# Editing an antibody against a Rhizobium DUF7007 protein

The target is a DUF7007 domain-containing protein from Rhizobium.

Target sequence: MAVIYADGIVFHMTSGHGGLHLSADRNTKVHPLLRKDTPWYEEDCEWTIVAVTFPDLFTAYERSMAEKTVRNIWPYAWEMIHGCVLAEGESWAKDRRAFD

Starting antibody Fv, numbered sequentially along each chain: VH: QVQLQQSGAELVKPGASVKLSCKASGYFFFFASIHWVKQRPGQGLEWIGEIWHRVSVANYNQIFEGKATLTVDKSSTTAYLQLSSLTSEDSAVYYCARLSKSNPLQNYWGQGTSVTVSS VL: DIVMTQSPSSLTVTAGEKVTMTCKSSQSLLDSDSNKNDLTWYQQIPGQPPKLLIYWASTRASGVPDRFTGSGSGTDFTLTISSVQAEDLAVYYCQNFHGNTTTFGVGTKLELK

Predicted starting complex, target first:
């Protein structure tokens, strides 16, 4: 099953699995530090990469959750992209590494 | 911490309809699906279908087509199961669940909602 | 539309015995893209929702004891409990993802003498 989400973005669905497929033109706009090796962005967390790249295609609530998710899962990519350093409590993955 | 909270038990008359709810708390998977599963007393698990929240696309087990309707509230984290033309065969516990093929540890079940159809 | 066949329908065993149950699908559950079998085992204790036990046919979920072993590929899958404990009394279900559908087996009930 598939639905057109936006021009160049198609959401594909099979049992228990979904993903956003980005056209080549869309995928090249994803920041290299977040870009997948494939044009597929999975439904659980990777959709958040699409949301931060194309925020106008998402609601304000979705954008807020996507930003939190990217900071939590890909903190170093977030820091490099935004020129910042995430503090304690701002990233789950960074906080876990601090204890290693 | 993801939790699925289901609505309370229902006692309904034959021929009526009922609408059950499932609300997610904690991290919410906007592009994920919620599955619905029926279990009659002393019997096995029966897949009803799944609904993809953000795009509001449902896919049904063929035997539940015409019986079950899956919907979502896009402005919240709530999914619904509506059962129509109720009979005693619809008396069961109904579960909502997040089941993921690609990330199988995303396996979360609601507590179940008991539906009793009695004359 | 996949048919899932679980056998036996019930087992009665003594604590400490090895238990084997099977799940057979009418079509291969091997996903060519991931090279994983889309076969999941659940444990359900009466009055509770199902609990994830084994995923991808052979990988134990977090917190699942080593006595539980999943094996098999393609169409034939096995769940083995090497030394059954009292807390293992439950119904065990296999479940698949295939195409646009999800199917549960009918279950194997495990009882102790």
């Amino acid at each position: 099953m598939a639905v057109i989400y936006a021009d160049g973005i198609v959401f594909h669905m099979t049992s228990g699995h979904g993903g956003l497929h980005l056209s080549a033109d869309r995928n090249t706009k994803v920041h290299p530090l977040l870009r997948k090796d494939t044009p597929w962005y999975e439904e659980d967390c990777e959709w958040t990469i699409v949301a931060v790249t194309f925020p106008d295609l998402f609601t304000a609530y979705e954008r807020s959750m996507a930003e939190k998710t990217v900071r939590n899962i890909w903190p170093y990519a977030w820091e490099m992209i935004h020129g910042c350093v995430l503090a304690e409590g701002e990233s789950w993955a960074k906080d876990r590494r601090a204890f290693d | 911490q993801v939790q699925l909270q289901q609505s309370g038990a229902e006692l309904v008359k034959p021929g009526a309809s009922v609408k059950l709810s499932c609300k997610a708390s904690g991290y919410f998977f906007f592009f994920a699906s919620i599955h619905w599963v029926k279990q009659r007393p002393g019997q096995g698990l029966e897949w009803i279908g799944e609904i993809w929240h953000r795009v509001s696309v449902a896919n049904y087990n063929q035997i539940f087509e015409g019986k079950a309707t899956l919907t979502v509230d896009k402005s919240s984290t709530t999914a619904y199961l509506q059962l129509s033309s109720l009979t005693s065969e619809d008396s069961a516990v109904y579960y909502c669940a997040r089941l993921s093929k690609s990330n199988p540890l995303q396996n979360y079940w609601g507590q179940g909602t008991s539906v009793t159809v009695s004359s | 539309d996949i048919v899932m066949t679980q056998s036996p329908s019930s087992l009665t065993v003594t604590a400490g015995e090895k238990v084997t149950m099977t799940c057979k699908s009418s079509q291969s559950l091997l996903d060519s893209d991931s090279n994983k079998n889309d076969l999941t085992w659940y444990q359900q204790i009466p009055g509770q929702p199902p609990k994830l036990l084994i995923y991808w046919a052979s990988t134990r979920a977090s917190g699942v004891p080593d006595r539980f072993t999943g094996s098999g590929s393609g169409t034939d899958f096995t769940l083995t409990i090497s030394s059954v404990q009292a807390e293992d009394l439950a119904v065990y279900y296999c479940q698949n993802f295939h195409g646009n559908t999800t199917t549960f087996g009918v279950g194997t009930k495990l009882e102790l003498k």

Every structure and binding effect described here is a computer prediction, not a measurement.

## The heavy-chain CDR3 loop

The first round makes the heavy-chain edit L105E, which is predicted to leave binding about the same. Neither leucine nor glutamate makes steady contact with the target here. Elsewhere, heavy-chain Y27 leaves target T69 and heavy-chain Q106 loses its hydrogen bond to target D44, at no evident cost. The starting design remains the parent.

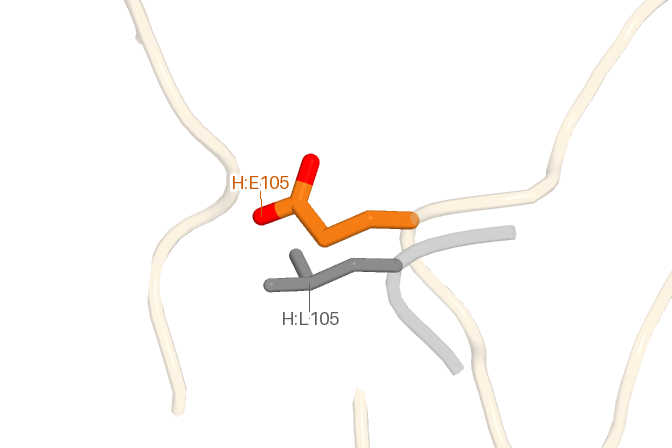
Heavy-chain L105E, with the old side chain in gray and the new one in orange; target residues, blue in these close-ups, are too distant to appear here. Only one of the repeated predictions is pictured each time, with dashes for its possible hydrogen bonds; the text follows the consensus of the predictions, so the two can differ.

Heavy-chain Q106R is predicted to boost binding. The glutamine hydrogen-bonds to target D44, whereas the arginine lies against that aspartate and forms a salt bridge. Pairing a full positive charge with the acidic loop residue probably accounts for the gain. This design becomes the parent.

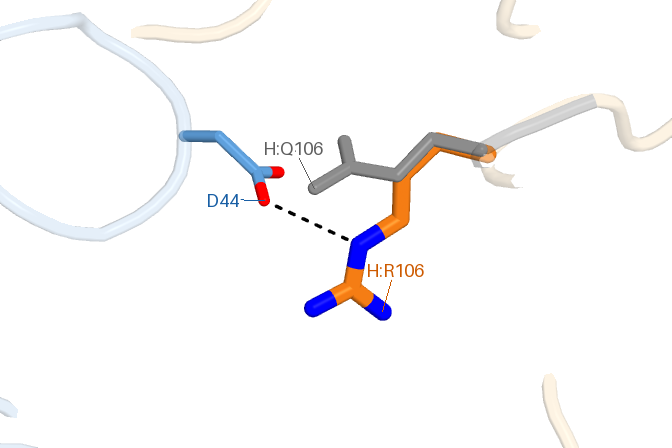
Heavy-chain Q106R beside target D44.

Next comes heavy-chain L99R, predicted to be very damaging. Both side chains only graze target G16, but nearby heavy-chain K101 and S102 stop resting against target G16 and H17. The leucine may support the loop's shape in a way that a long, charged arginine cannot. The edit is dropped.

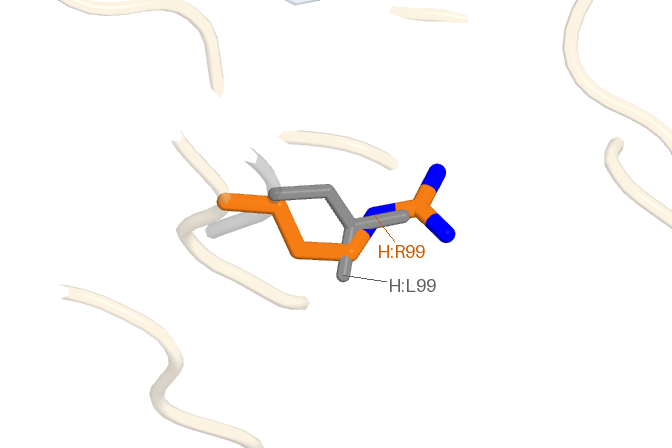
Heavy-chain L99R, with no target residue near enough to show.

## The heavy-chain CDR1 and CDR2 surface

Heavy-chain N59Y is predicted to diminish binding. The asparagine touches target M1; the tyrosine keeps that contact, reaches target M13 and T14, and hydrogen-bonds to the M13 backbone. Light-chain N100 does lose touch with target M1, but the contacts do not clearly explain the decline. The parent keeps its asparagine.

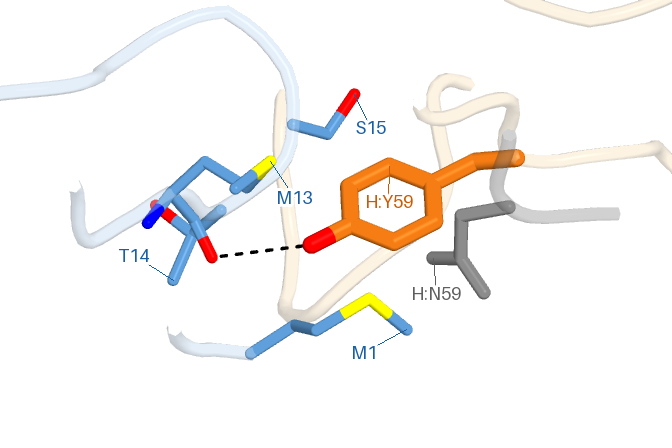
Heavy-chain N59Y with target M1, M13, T14 and S15.

The heavy-chain edit F30I is predicted to be tolerated, with no real gain. Phenylalanine lies against target W47, Y61, E62 and M65, all in helices, while the smaller isoleucine retains W47 and E62. The ring's extra reach seems dispensable. The parent is unchanged.

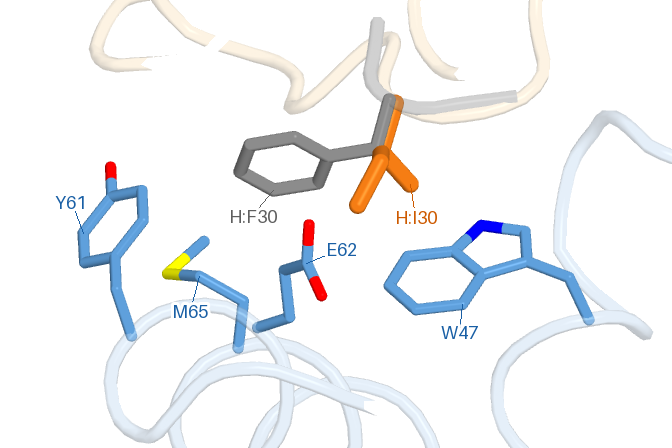
Heavy-chain F30I with target W47, Y61, E62 and M65.

One position along, heavy-chain F31G is predicted to be damaging. This phenylalanine sits in a largely hydrophobic pocket formed by target Y5, F11, L20, E43, W47 and F58. Glycine only brushes target F11 and E43. Heavy-chain F30 moves toward the vacancy but gives up target Y61 and M65, apparently an incomplete substitute. The edit is discarded.

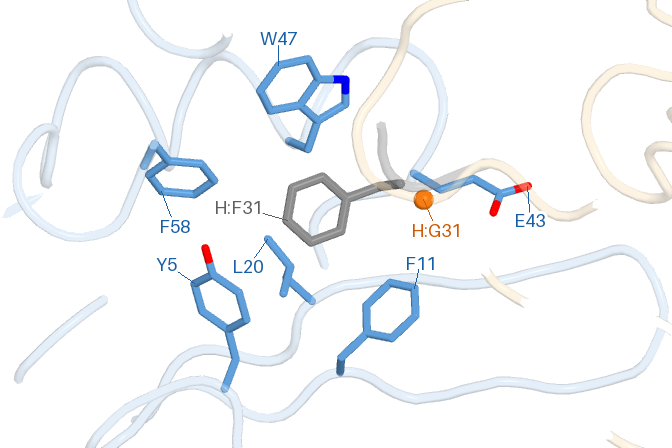
Heavy-chain F31G among target Y5, F11, L20, E43, W47 and F58.

## Around the target's S15–G16 loop

Light-chain T102K is predicted to diminish binding sharply. The threonine, in CDR3, hydrogen-bonds to target S15, which the backbones of light-chain G99 and T101 also hold. With lysine, the complex cannot be modelled reliably, so its contacts are unknown. A long, charged side chain plausibly fits poorly in this close polar network. Threonine stays.

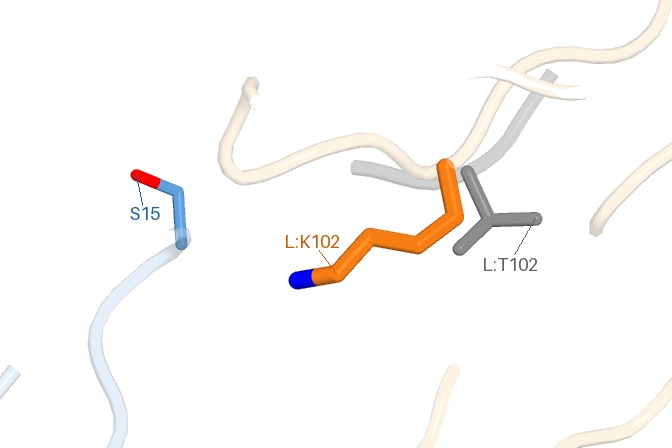
Light-chain T102K beside target S15.

In the next round, heavy-chain K101T is predicted to be damaging. The backbone hydrogen bond from this CDR3 position to target G16 survives, but threonine lacks lysine's snug contact with target G16 and H17. That suggests the length of the lysine is useful, and the parent retains it.

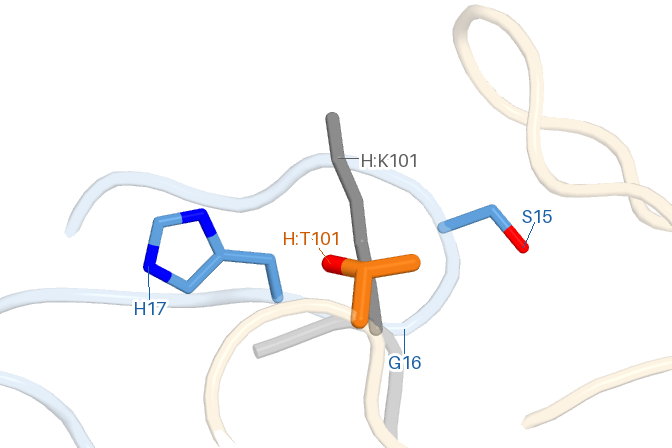
Heavy-chain K101T with target S15, G16 and H17.

Heavy-chain W52M, in CDR2, is predicted to diminish binding greatly. The tryptophan spreads across target F11, M13, H17, G18 and E43, while the methionine design yields no trustworthy bound structure to compare. A thin, flexible side chain probably cannot replace the broad ring, even though both are hydrophobic. The edit is set aside.

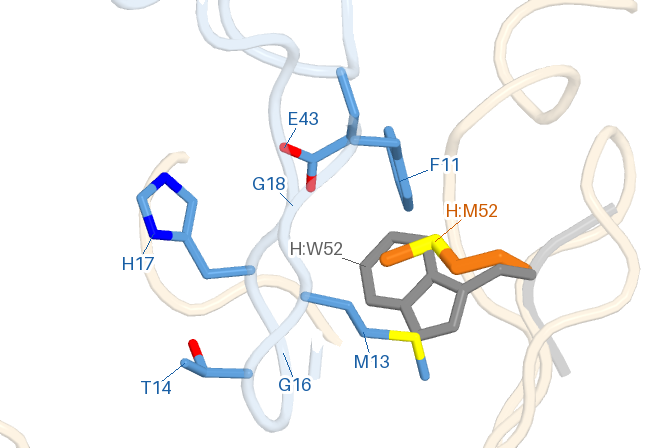
Heavy-chain W52M with target F11, M13, T14, G16, H17, G18 and E43.

At the same position, heavy-chain W52Y is predicted to diminish binding relative to the parent. Tyrosine still meets target F11, M13 and H17 and adds hydrogen bonds to the target backbone at T14 and H17, but it loses G18 and E43. The setback is smaller than with methionine, suggesting that an aromatic ring helps and a larger one helps more. Tryptophan stays.

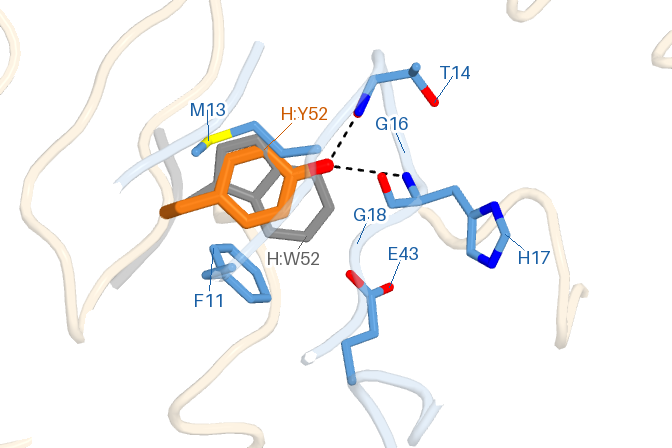
Heavy-chain W52Y with target F11, M13, T14, G16, H17, G18 and E43.

Back in CDR3, heavy-chain L99N is predicted to be highly damaging. Like leucine, asparagine hardly reaches target G16, yet heavy-chain K101 no longer nestles against G16 and light-chain F97 leaves target S15. Since a small polar residue fails as arginine does, lost hydrophobic support is a likelier cause than excess bulk alone. The parent stands.

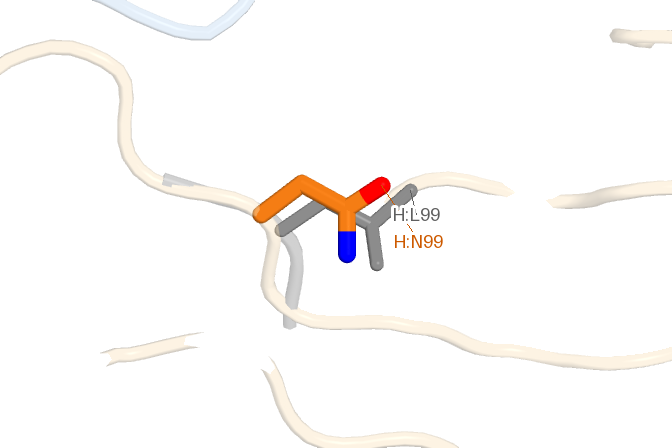
Heavy-chain L99N, with no target residue within drawing distance.

## The target's helices and the E43–D44 loop

Heavy-chain F28V, in CDR1, is predicted to make little difference to binding. Phenylalanine touches target M65, and valine touches both M65 and W47. A smaller hydrophobic residue appears to serve about equally well, and the edit is not carried forward.

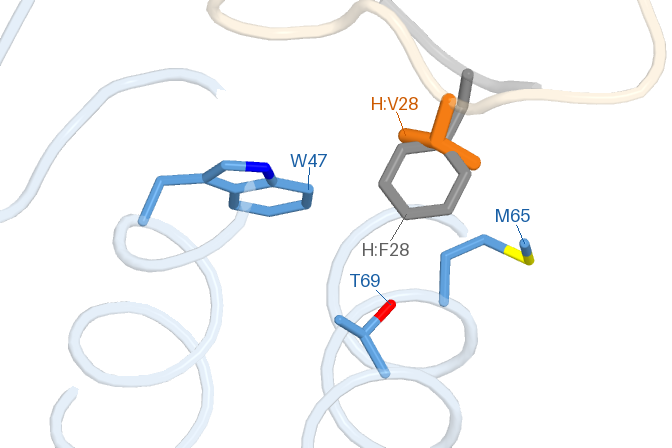
Heavy-chain F28V with target W47, M65 and T69.

The heavy-chain CDR2 edit R54L is predicted to be advantageous. It gives up arginine's hydrogen bond to target Y5 and salt bridge to target E62 for a hydrophobic contact with target W47. CDR1 also rearranges: heavy-chain F31 picks up target Y61, E62 and M65, while heavy-chain F30 releases target W47, Y61 and E62. Leucine may suit the oily surroundings of target W47 better than a charged group does, though the rearrangement could also contribute. This design, which retains heavy-chain Q106R, becomes the parent.

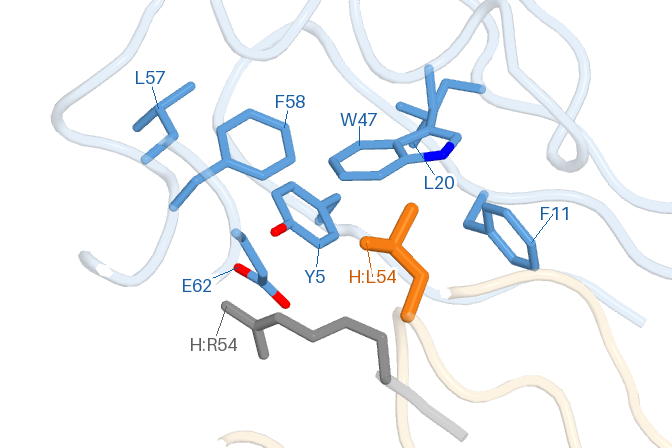
Heavy-chain R54L among target Y5, F11, L20, W47, L57, F58 and E62.

Heavy-chain S33G is predicted to be tolerated. In this parent, the serine hydrogen-bonds to target E43 through its backbone, and glycine does the same, which probably explains why the side chain is not missed. With no clear gain, serine stays.

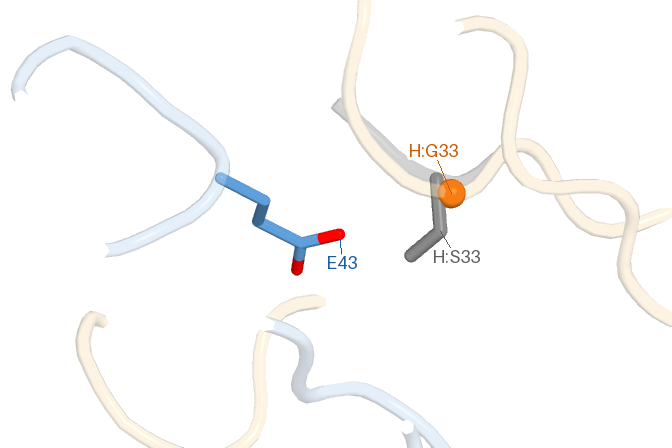
Heavy-chain S33G beside target E43.

Next door, heavy-chain A32H is predicted to diminish binding. Alanine rests against target E43; histidine does too, and also reaches target D44 with a hydrogen bond. These contacts do not explain the loss, although accommodating a bulkier residue may carry a cost. The edit is dropped.

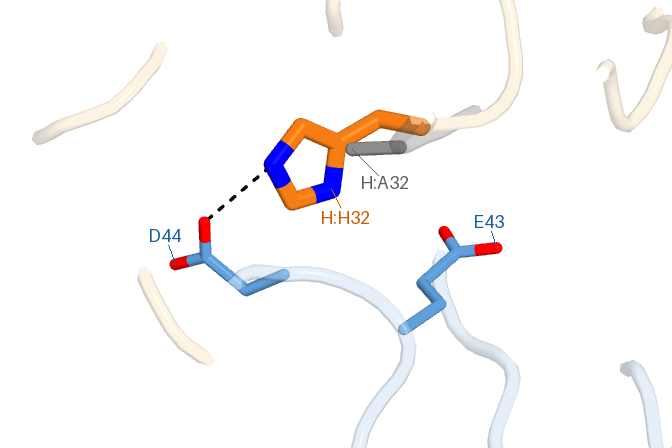
Heavy-chain A32H with target E43 and D44.

The following round brings heavy-chain F31R, which is predicted to boost binding. Since heavy-chain R54L, the phenylalanine has largely left its original pocket and lies against target W47, Y61, E62 and M65. Arginine keeps all of these except M65 and forms a salt bridge with E62. Its long stem can lie along the aromatic rings while its tip pairs with the acid, a likely advantage in this setting, whereas the earlier glycine offers neither bulk nor charge. Heavy-chain W52 also gains a hydrogen bond to the backbone of target H17. This design becomes the parent.

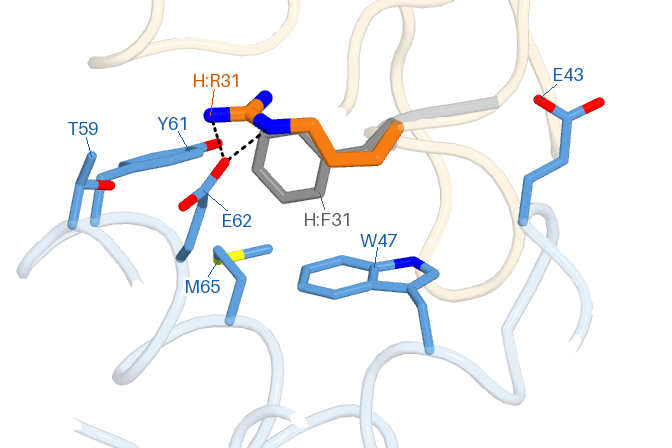
Heavy-chain F31R with target E43, W47, T59, Y61, E62 and M65.

Heavy-chain L99Q is predicted to be severely damaging. Glutamine, like leucine, merely skims target G16, but heavy-chain R98 loses its salt bridge to target E43 and light-chain F97 parts from target S15. New contacts by heavy-chain Y27 and F29 evidently do not compensate. As with arginine and asparagine, the result suggests that the leucine supports the antibody's own binding surface, and it is kept.

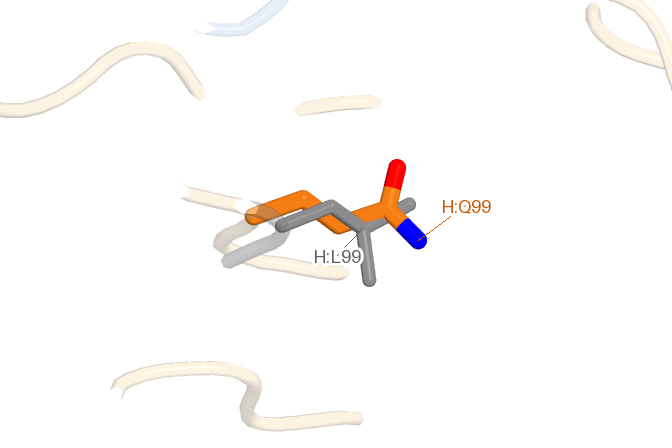
Heavy-chain L99Q, with no target residue close enough to draw.

Heavy-chain S33I is predicted to diminish binding substantially. In the current parent, serine holds target E43 through both its backbone and its hydroxyl. Isoleucine loses these hydrogen bonds and only grazes target G16, while heavy-chain E50 and W52 lose their hydrogen bonds to the target backbone. Because glycine is tolerated in the previous parent, crowding by the branched side chain seems a better explanation than the missing hydroxyl alone. The edit is rejected.

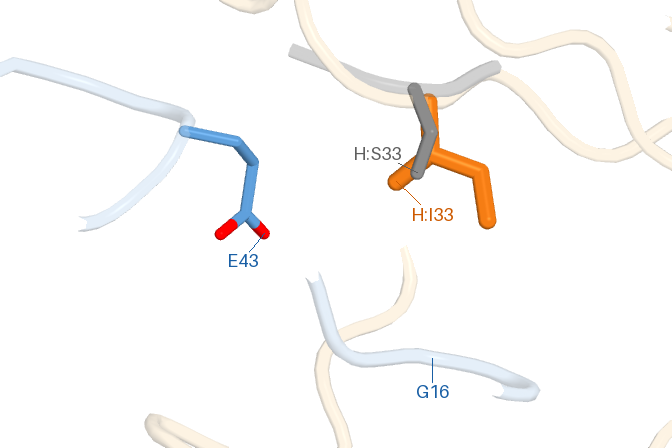
Heavy-chain S33I with target G16 and E43.

## The whole interface

The best design carries heavy-chain Q106R, R54L and F31R, with the light chain unchanged. It is predicted to bind far better than the starting antibody, and its interface is modelled with confidence.

Final sequence: VH: QVQLQQSGAELVKPGASVKLSCKASGYFFFRASIHWVKQRPGQGLEWIGEIWHLVSVANYNQIFEGKATLTVDKSSTTAYLQLSSLTSEDSAVYYCARLSKSNPLRNYWGQGTSVTVSS VL: DIVMTQSPSSLTVTAGEKVTMTCKSSQSLLDSDSNKNDLTWYQQIPGQPPKLLIYWASTRASGVPDRFTGSGSGTDFTLTISSVQAEDLAVYYCQNFHGNTTTFGVGTKLELK

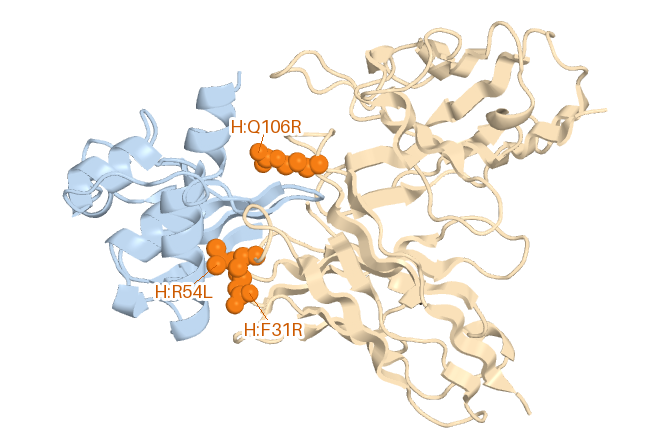
The final complex, with the target in pale blue, the antibody in pale orange and the side chains that differ from the start as orange spheres.

The predictions favor positive charges facing this target's acidic residues: heavy-chain R31 at target E62, heavy-chain R106 at target D44, and heavy-chain R98 at target E43 and D44. The hydrophobic patch calls for nonpolar partners. In the final model, heavy-chain L54 lies against target F11, L20 and W47, and the large ring of heavy-chain W52 covers target F11 and M13.

Around target S15 and G16, the predictions favor preserving the hydrogen-bond network, with a short polar threonine at light-chain 102 and a long lysine at heavy-chain 101. They also favor leucine at heavy-chain 99, despite its minimal target contact, and small residues at heavy-chain 32 and 33. Heavy-chain 28 and 30 each accept a smaller hydrophobic side chain in the parent tested.

The changes to avoid, by these predictions, are polar residues at heavy-chain 99, lysine at light-chain 102, extra bulk at heavy-chain 32, 33 or 59, a smaller side chain at heavy-chain 52, and glycine at heavy-chain 31. An added hydrogen bond alone is no assurance of better predicted binding.